A nanobody against a metal-sensing transcriptional repressor from Bacillota

Target sequence: MTTPGPASCKEILQRLRTLKGHVTGVEKMIEEGADCSALLVQVAALDAILGRIRDYLLEEQLESCLREAAHLPEEDRSRRVHEVVSTWSKLLNKK

Starting nanobody: QVQLQESGGGLVQAGGSLRLSCAASGITSRPINSAWYRQTPGKQRERIAIIRRSGRTDYVDSVKGRFTISRDDAKNTMYLQMNSLIPEDTAVYYCNLRLIQGNELKDFWGRGTQVTVSS

The predicted pose of the binder on its target:
């Protein structure tokens, strides 16, 4: 299992903090009676923040996989890379 | 099919600037990595700048602070802004995209554009 590097952790935490603040704001909008159109815009913004976090995590996982795979026999290297790429494909293709 | 086309190369005086562009066609998803490489005769192609899907960038030390990689996702185009050019920057510059295609990780390359820096 790969842990994010220091720079990736910092970026993920910053975006998580933004997400928390944004969720609080949406909560207030609901309490104040915001309509569905306004709420949908905010939900789309939350999705974008989560997408950024997902991209950082997958990027770190792939880069770590490629570093480790450089030291493996070719058969093992191909299998490891395929596993990571398959996971990424599923996550990017899900709606 | 994926095609990459570089533009913006040419001859420039030392201290000058150039902006390279790489237009991509035939892609169906955003690249995992987008990078600029350069090559001088007799040497291996060197990656000099990379921008990741997340927007994170890295540079080799020899260009850090002088070159900036960027992208415009709406146009499927990435750029390399090259400032404070020196004769050692003379090379053929290649763009590279790394994509997931058919459950495989694939690299695509442009044909290259010559950059020549005169002293």
């Amino acid at each position: 299992m790969t842990t994010p590097g220091p720079a990736s952790c910092k970026e993920i935490l910053q975006r998580l903090r933004t997400l928390k603040g944004h969720v609080t704001g949406v909560e207030k909008m609901i309490e104040e009676g915001a309509d569905c159109s306004a709420l949908l815009v905010q939900v789309a913004a939350l999705d974008a923040i989560l997408g950024r976090i997902r991209d950082y995590l997958l990027e770190e996982q792939l880069e770590s996989c490629l570093r480790e795979a450089a030291h493996l026999p070719e058969e093992d290297r191909s299998r490891r890379v395929h596993e990571v790429v398959s996971t990424w494909s599923k996550l990017l293709n899900k709606k | 099919q994926v095609q990459l086309q570089e533009s913006g190369g040419g001859l420039v005086q030392a201290g000058g600037s150039l902006r390279l562009s790489c237009a991509a066609s035939g892609i169906t998803s955003r690249p995992i990595n987008s990078a600029w490489y350069r090559q001088t005769p007799g040497k291996q192609r060197e990656r000099i700048a990379i921008i990741r899907r997340s927007g994170r960038t890295d540079y080799v030390d020899s260009v850090k602070g002088r070159f900036t990689i960027s992208r415009d996702d709406a146009k499927n185009t990435m750029y390399l802004q090259m400032n404070s050019l020196i004769p050692e920057d003379t090379a053929v510059y290649y763009c590279n995209l790394r994509l997931i295609q058919g459950n495989e990780l694939k690299d695509f390359w442009g044909r290259g554009t010559q950059v020549t820096v005169s002293s």

The site considered here is mostly helical, spanning parts of target residues 52–66 and 78–92, with A7, S8 and the loop residues N93 and K94 at its edges. Numbering is sequential along each chain, not an antibody scheme. All structures and binding effects are computed estimates that only experiments could confirm.

Edited residues belong to the nanobody, and the residues they touch belong to the target. Each mutant is compared with the parent, the best design so far.

1. The starting nanobody has no reliable pose, so its contacts are unknown. If only gains in binding are worth keeping, does S54->A + N103->K + L105->A, in CDR2 and CDR3, qualify?

Result: It doesn't; predicted binding goes down. The model cannot place this mutant either, so no contact explains the drop.

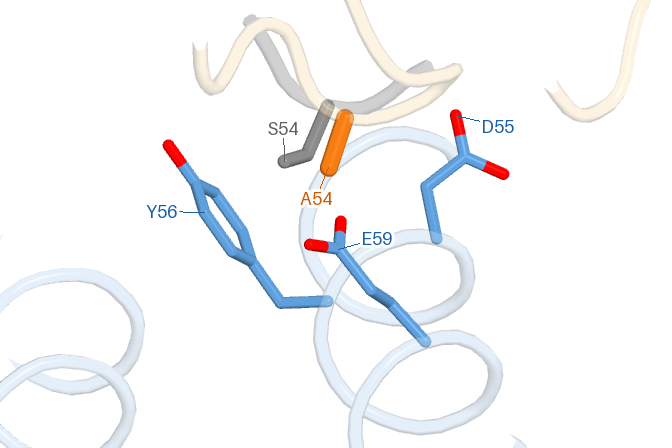
S54->A near target D55, Y56 and E59, with the old side chain gray, the new one orange and target residues blue. In every panel, a dashed line is a polar contact in that particular model; the description keeps to bonds found in a majority of the models.

2. Suppose R53->L + R56->L in CDR2 and L105->F in CDR3 replace residues whose partners are likewise unknown. Would that be an upgrade?

Result: No, a predicted downgrade. The pose remains uncertain, and trading charges for hydrophobic surface does not help in this combination.

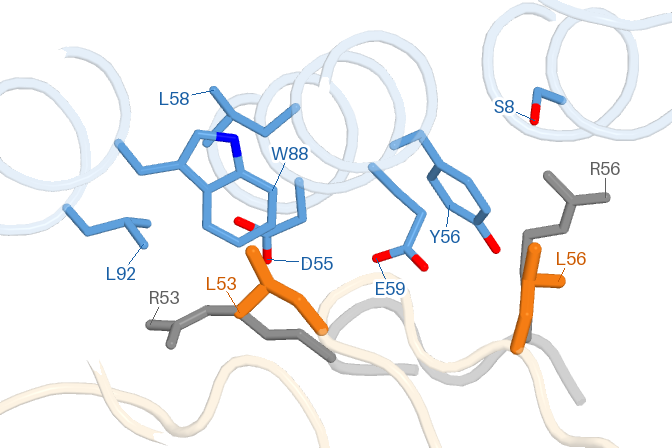
R53->L and R56->L near target D55, Y56, L58 and E59.

3. Does T28->Q + R53->L + N103->H, one edit in each CDR of the still unplaced parent, favour or disfavour binding?

Result: It favours predicted binding and becomes the parent. A pose emerges: Q28 forms a backbone hydrogen bond with target K94, L53 rests against D55, L58 and L92, and H103 meets H82 with a backbone hydrogen bond. Leucine plausibly suits the target's leucines, though the previous mutant shows it is no guarantee.

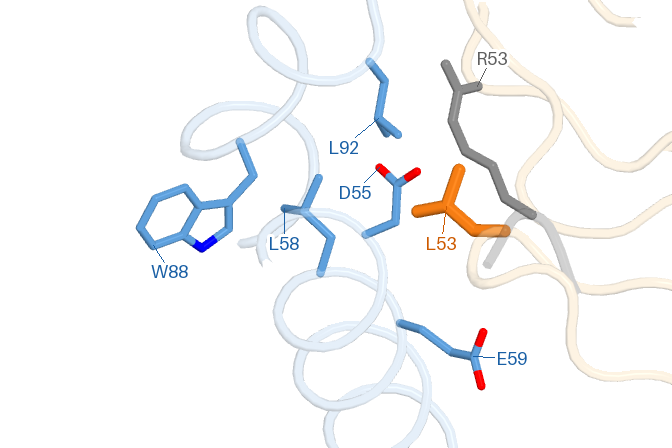
R53->L among target D55, L58, E59 and L92.

4. N33 in CDR1 has no lasting partner, while R52 in CDR2 lies against target E59 and forms a salt bridge with E63. Is binding enhanced by N33->Y + R52->K?

Result: Yes, enhanced in the prediction, and both edits carry forward. Lysine keeps the same partners and Y33 finds no stable one, so the contacts leave the gain unexplained.

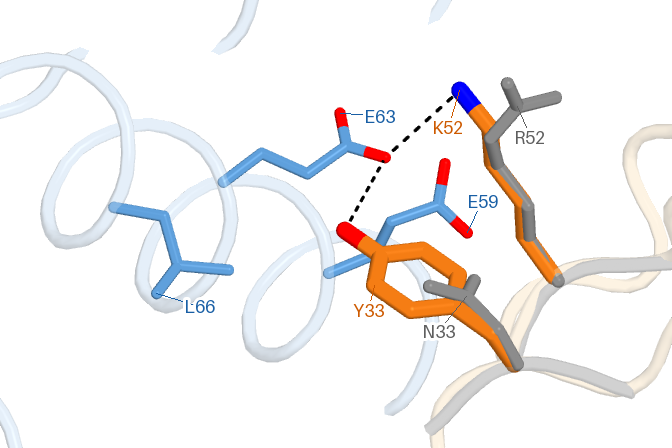
R52->K and N33->Y near target E59, E63 and L66.

5. L53 touches target D55, L58 and L92, and H103 has its backbone hydrogen bond with H82. Does L53->F + H103->Y earn a place?

Result: It doesn't; predicted binding falls. F53 exchanges L58 for W88, and Y103 moves to S86 and S89. Nanobody I32 and I100 also reach W88, but CDR1 loses its hydrogen bonds to L91 and K94, suggesting that the larger rings shift the fit.

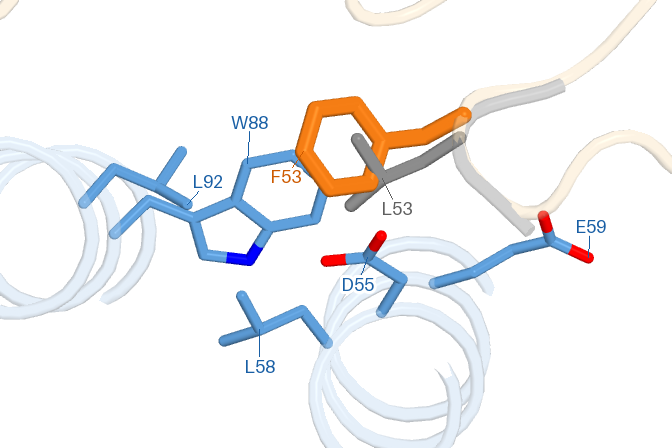
L53->F among target D55, L58, W88 and L92.

6. Q28 bonds to the backbone of target K94. Nearby in CDR1, R30 forms a salt bridge with D55 and hydrogen-bonds to the L91 and L92 backbone, despite the like charge of target R54 close by. Would Q28->H + R30->H be an upgrade?

Result: No, a large predicted downgrade, with no dependable pose. Histidine is shorter than arginine and mostly neutral, so it probably cannot sustain that network.

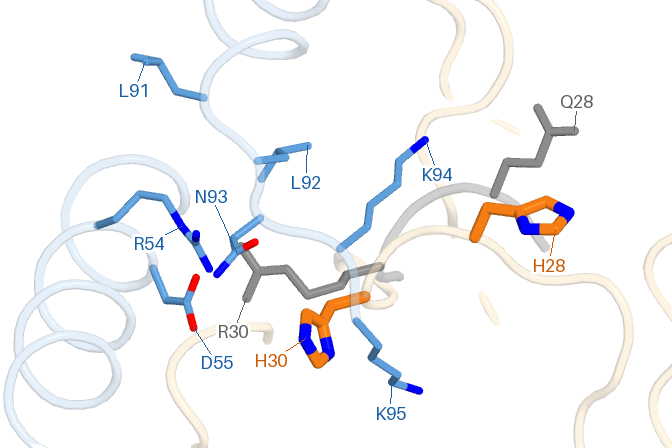
R30->H and Q28->H near target D55, L91, L92 and K94.

7. R30 links target D55, L91 and L92, and H103 bonds to H82. R56 in CDR2 hydrogen-bonds to S8, touches Y56 and pairs with E59 and E60. How does R30->N + R56->K + H103->Q affect binding?

Result: It disfavours predicted binding. N30 keeps the L92 backbone bond and adds one to K94, but loses D55 and L91. K56 retains only the salt bridges, and Q103 merely grazes its helix. Shorter reach at 30 and 56 may be the cost.

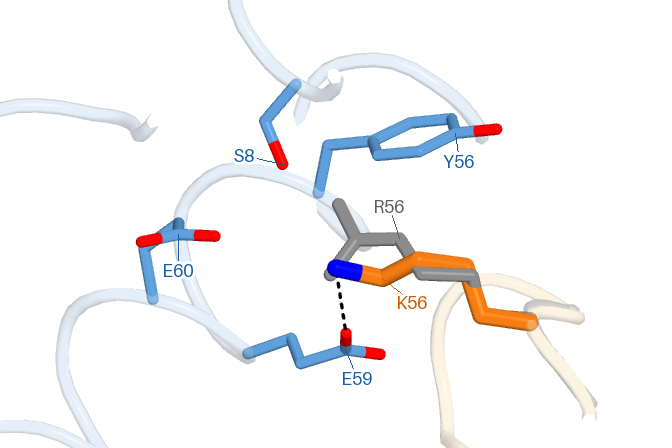
R56->K near target S8, Y56, E59 and E60.

8. S29 in CDR1 sits against target L92, and R56 engages S8, Y56, E59 and E60. Is binding enhanced by S29->A + R56->F?

Result: No, it is predicted to be greatly diminished, and the pose becomes uncertain. Phenylalanine cannot pair with the glutamates, a likely contributor.

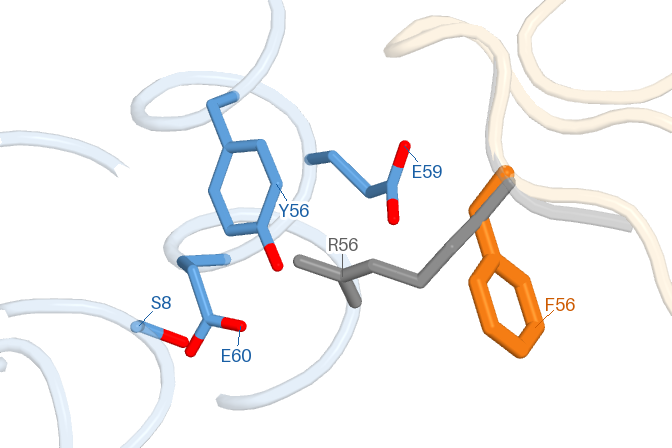
R56->F near target S8, Y56, E59 and E60.

9. Y33 has no consistent partner, while S54 in CDR2 touches target Y56 and hydrogen-bonds to E59 through both backbone and side chain. Does Y33->D + S54->K make the cut?

Result: It doesn't; predicted binding drops sharply, and no clear pose remains. Lysine may be too long for serine's close fit, and aspartate may be repelled by this acidic helix.

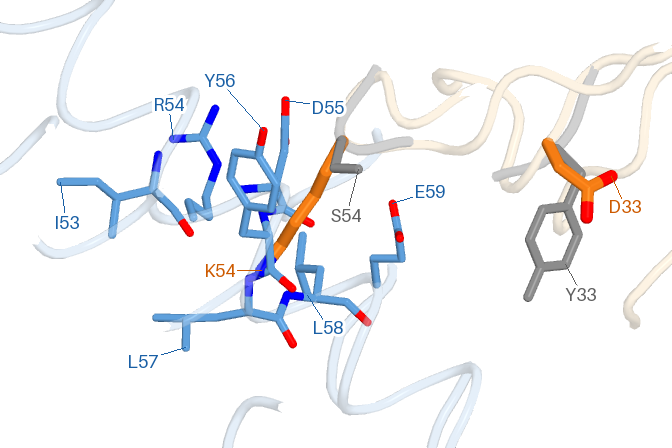
S54->K and Y33->D, laid onto the parent's pose, near target D55, Y56 and E59.

10. I32 in CDR1 contacts target L62 and L92, and I100 in CDR3 contacts V85, S89 and L92. Suppose I32->L + I100->P were swapped in: an upgrade?

Result: Yes, a predicted upgrade, and the new parent. L32 lies against E59 and L62, and P100 keeps only L92. Some neighbouring contacts lapse, including the H103 bond to H82, but Y33 reaches E63, H103 reaches S86 and L105 reaches V85. The loops may simply settle better, perhaps helped by proline's rigidity.

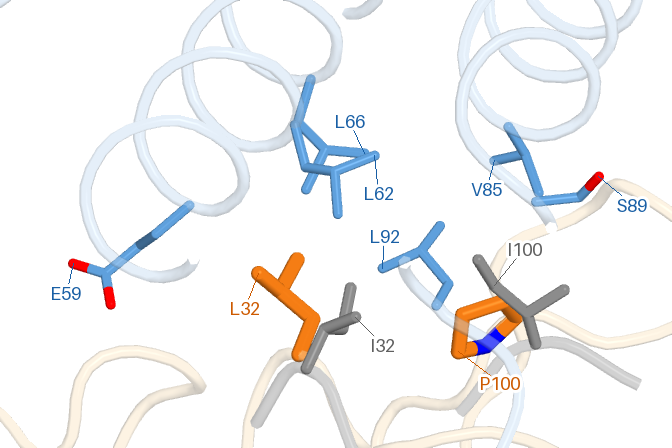
I100->P and I32->L among target E59, L62, V85 and L92.

11. S29 only brushes target L92, N93 and K94, while in CDR3, G102 skims H82 and E104 skims V81 and V85. Does S29->Y + G102->D + E104->L favour or disfavour binding?

Result: It favours predicted binding, and all three edits join the parent. Y29 spreads over S89, L92 and N93, L104 covers S78, V81 and H82, and H103 gains a hydrogen bond to S86. D102 stays marginal. Turning glancing contacts into buried surface probably helps.

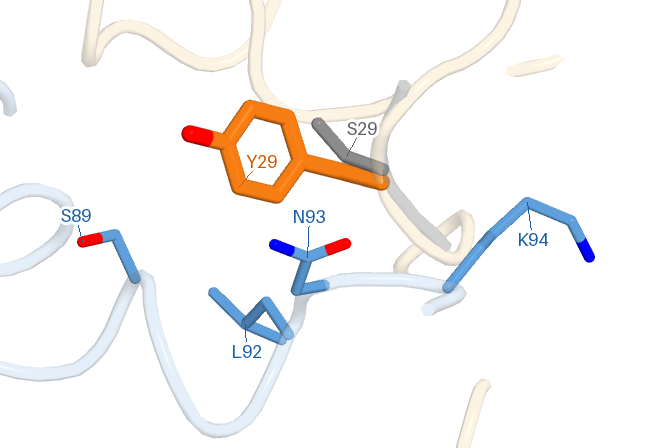
S29->Y beside target S89, L92, N93 and K94.

12. R30 engages target D55, L91, L92 and now K94; S54 bonds to E59; and L104 covers S78, V81 and H82. Is binding enhanced by R30->E + S54->L + L104->Y?

Result: No, modelled binding is much diminished, with no trustworthy pose. Glutamate would face the like-charged D55, and leucine lacks serine's hydroxyl; either could be costly.

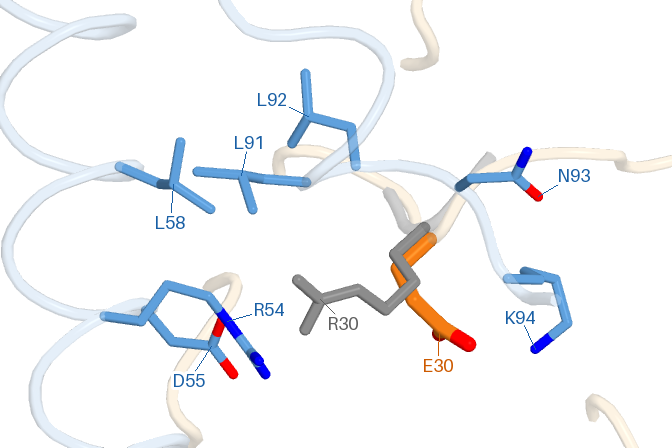
R30->E, laid onto the parent's pose, near target R54, D55, L91 and L92.

13. L32 rests on target E59 and L62, and L104 on S78, V81 and H82. Does L32->F + L104->M qualify as a gain?

Result: It doesn't; predicted binding goes far down. F32 touches L62 and L92, while M104 makes only faint contact with H82 and V85. Nanobody Y33 slips off E63 and L53 off E59, suggesting that shape matters here as well as hydrophobicity.

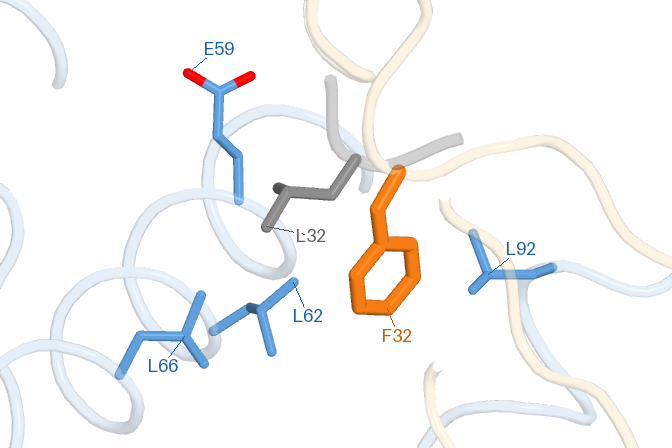
L32->F among target E59, L62 and L92.

14. Q28 bonds to the backbone of target K94, and Y29 covers S89, L92 and N93. Would swapping in Q28->E + Y29->L improve matters?

Result: No, a steep predicted downgrade that leaves the pose unresolved. Losing the ring may matter, but earlier parents held a pose with serine there, so the cause is unclear.

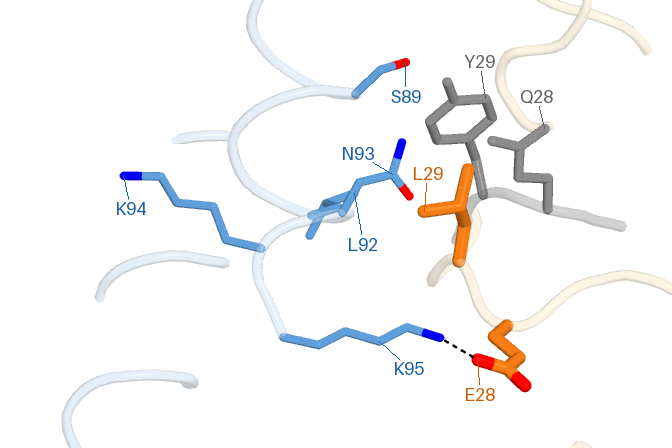
Y29->L and Q28->E near target S89, L92, N93 and K94.

15. Y29 and R30 grip the target around L92, with R30 also reaching D55, and L105 sits against L66, V81 and V85. Which way does Y29->S + R30->K + L105->V push binding?

Result: It strongly disfavours predicted binding. S29 has no persistent contact, and K30 keeps only the D55 salt bridge. V105 shifts to S78, V81 and H82, hydrogen-bonding to S78, which apparently cannot offset the loosened CDR1.

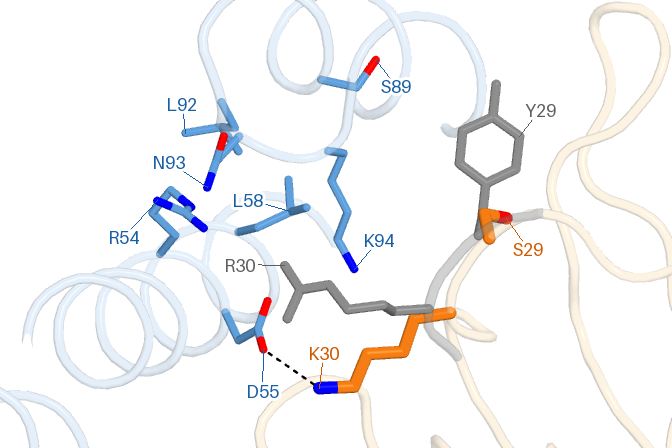
R30->K and Y29->S near target D55, S89, L92 and K94.

16. K52 pairs with target E63 and touches E59, L53 lies on D55, L58 and E59, and L104 on S78, V81 and H82. Is binding enhanced by K52->R + L53->R + L104->K?

Result: No, it is predicted to fall heavily, and the model cannot settle on a pose. An earlier parent tolerated R52, so suspicion falls more on the charges replacing both leucines.

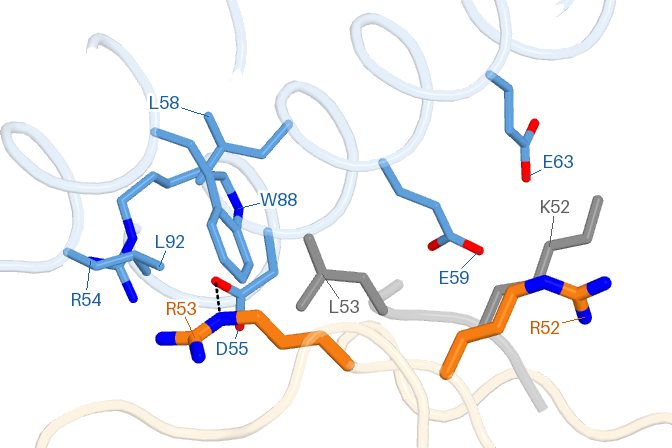
L53->R and K52->R near target D55, L58, E59 and E63.

17. R30 contacts target D55, L91, L92 and K94, while H103 touches H82 and hydrogen-bonds to S86. Is R30->K + H103->N worth keeping?

Result: It isn't; predicted binding goes well down. K30 holds D55 and L92 but loses L91 and K94. N103 stays against H82 and S86, its hydrogen bond moving to H82. Positive charge alone seems a poor substitute for arginine's branched hydrogen-bonding tip, though N103 may share the blame.

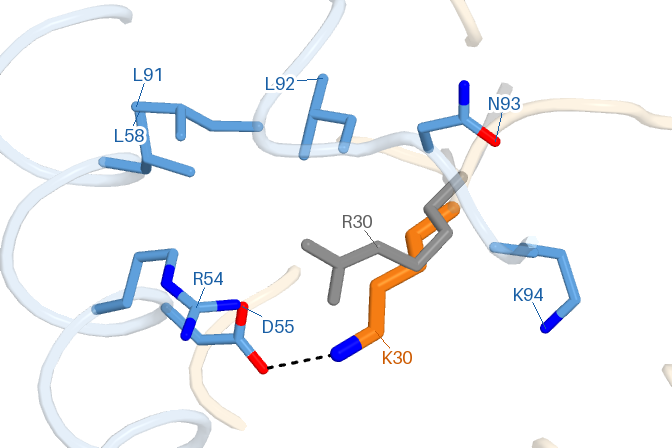
R30->K near target D55, L91, L92 and K94.

18. Y33 hydrogen-bonds to target E63, and K52 forms a salt bridge with it while touching E59. Suppose Y33->F + K52->W went in: an upgrade?

Result: No, a predicted downgrade. F33 loses steady contact, and W52 leans on both glutamates without offering a charge. Nanobody R56 picks up E63 but releases S8. This acidic patch seems to prefer polar partners.

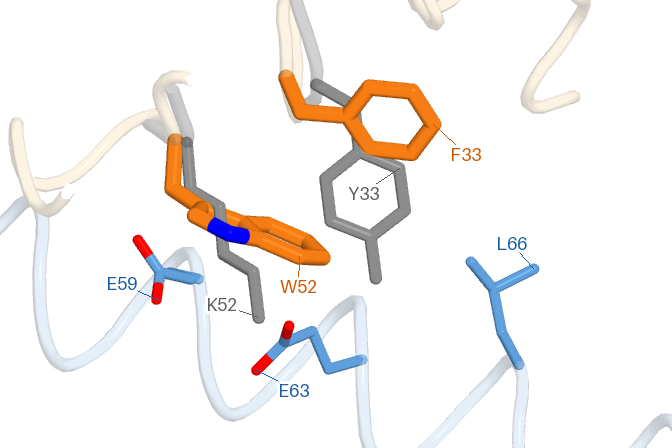
K52->W and Y33->F near target E59, E63 and L66.

19. L53 fits against target D55, L58 and E59, and H103 against H82 and S86. Does L53->Y + H103->N favour or disfavour binding?

Result: It strongly disfavours predicted binding, leaving no convincing pose. A ring may crowd position 53, as phenylalanine hinted, but both those mutants also changed H103.

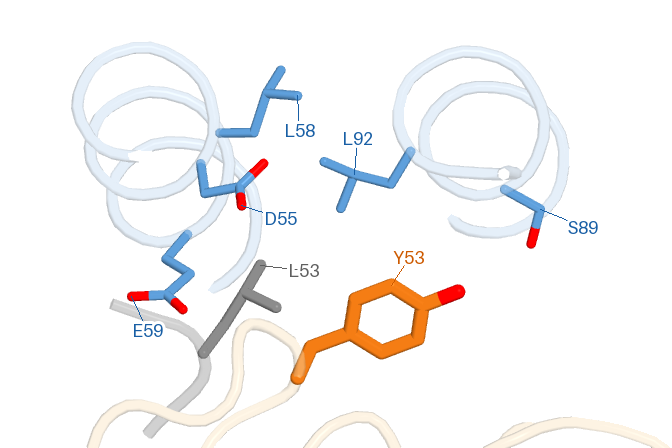
L53->Y near target D55, L58, E59 and L92.

The best design overall is mutant 11, which combines T28->Q + S29->Y + I32->L + N33->Y + R52->K + R53->L + I100->P + G102->D + N103->H + E104->L. It is predicted to bind far better than the start, with moderate confidence in its interface.

Final nanobody: QVQLQESGGGLVQAGGSLRLSCAASGIQYRPLYSAWYRQTPGKQRERIAIIKLSGRTDYVDSVKGRFTISRDDAKNTMYLQMNSLIPEDTAVYYCNLRLPQDHLLKDFWGRGTQVTVSS

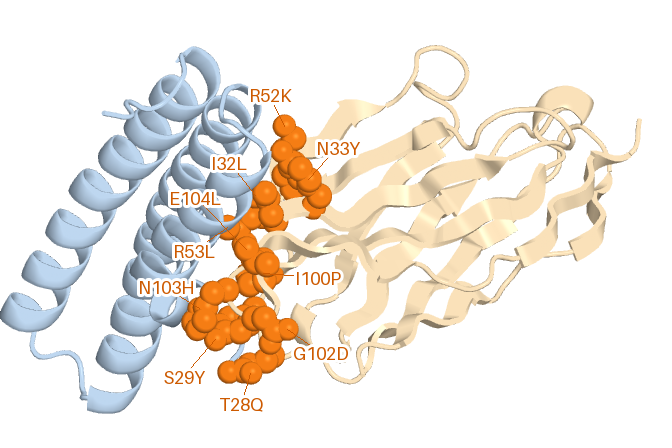
The whole final complex, with the target pale blue, the nanobody pale orange and the side chains that differ from the start as orange spheres.

What does this target want from a binder? No edit was tested alone, so these preferences are inferences. In CDR1, the predictions favour arginine at 30, linking target D55 to the L91 and L92 backbone; every mutant replacing it fared worse. Beside it, Q28 supplies a backbone bond to K94, and a tyrosine at 29 covers the helix end.

Along the acidic helix bearing target E59 and E63, they favour positive charges at nanobody positions 52 and 56, a small hydroxyl side chain at 54 and tyrosine's hydroxyl at 33, with leucines at 32 and 53 against target L62 and L58. In CDR3, they favour P100, L104 and L105 over the largely hydrophobic surface of target L66, V81, V85 and L92, with H103 meeting H82 and S86.

The predictions argue against acidic residues at 30 or 33, aromatic rings at 32, 52, 53 or 56, long side chains at 54, and charges in place of the leucines at 53 and 104.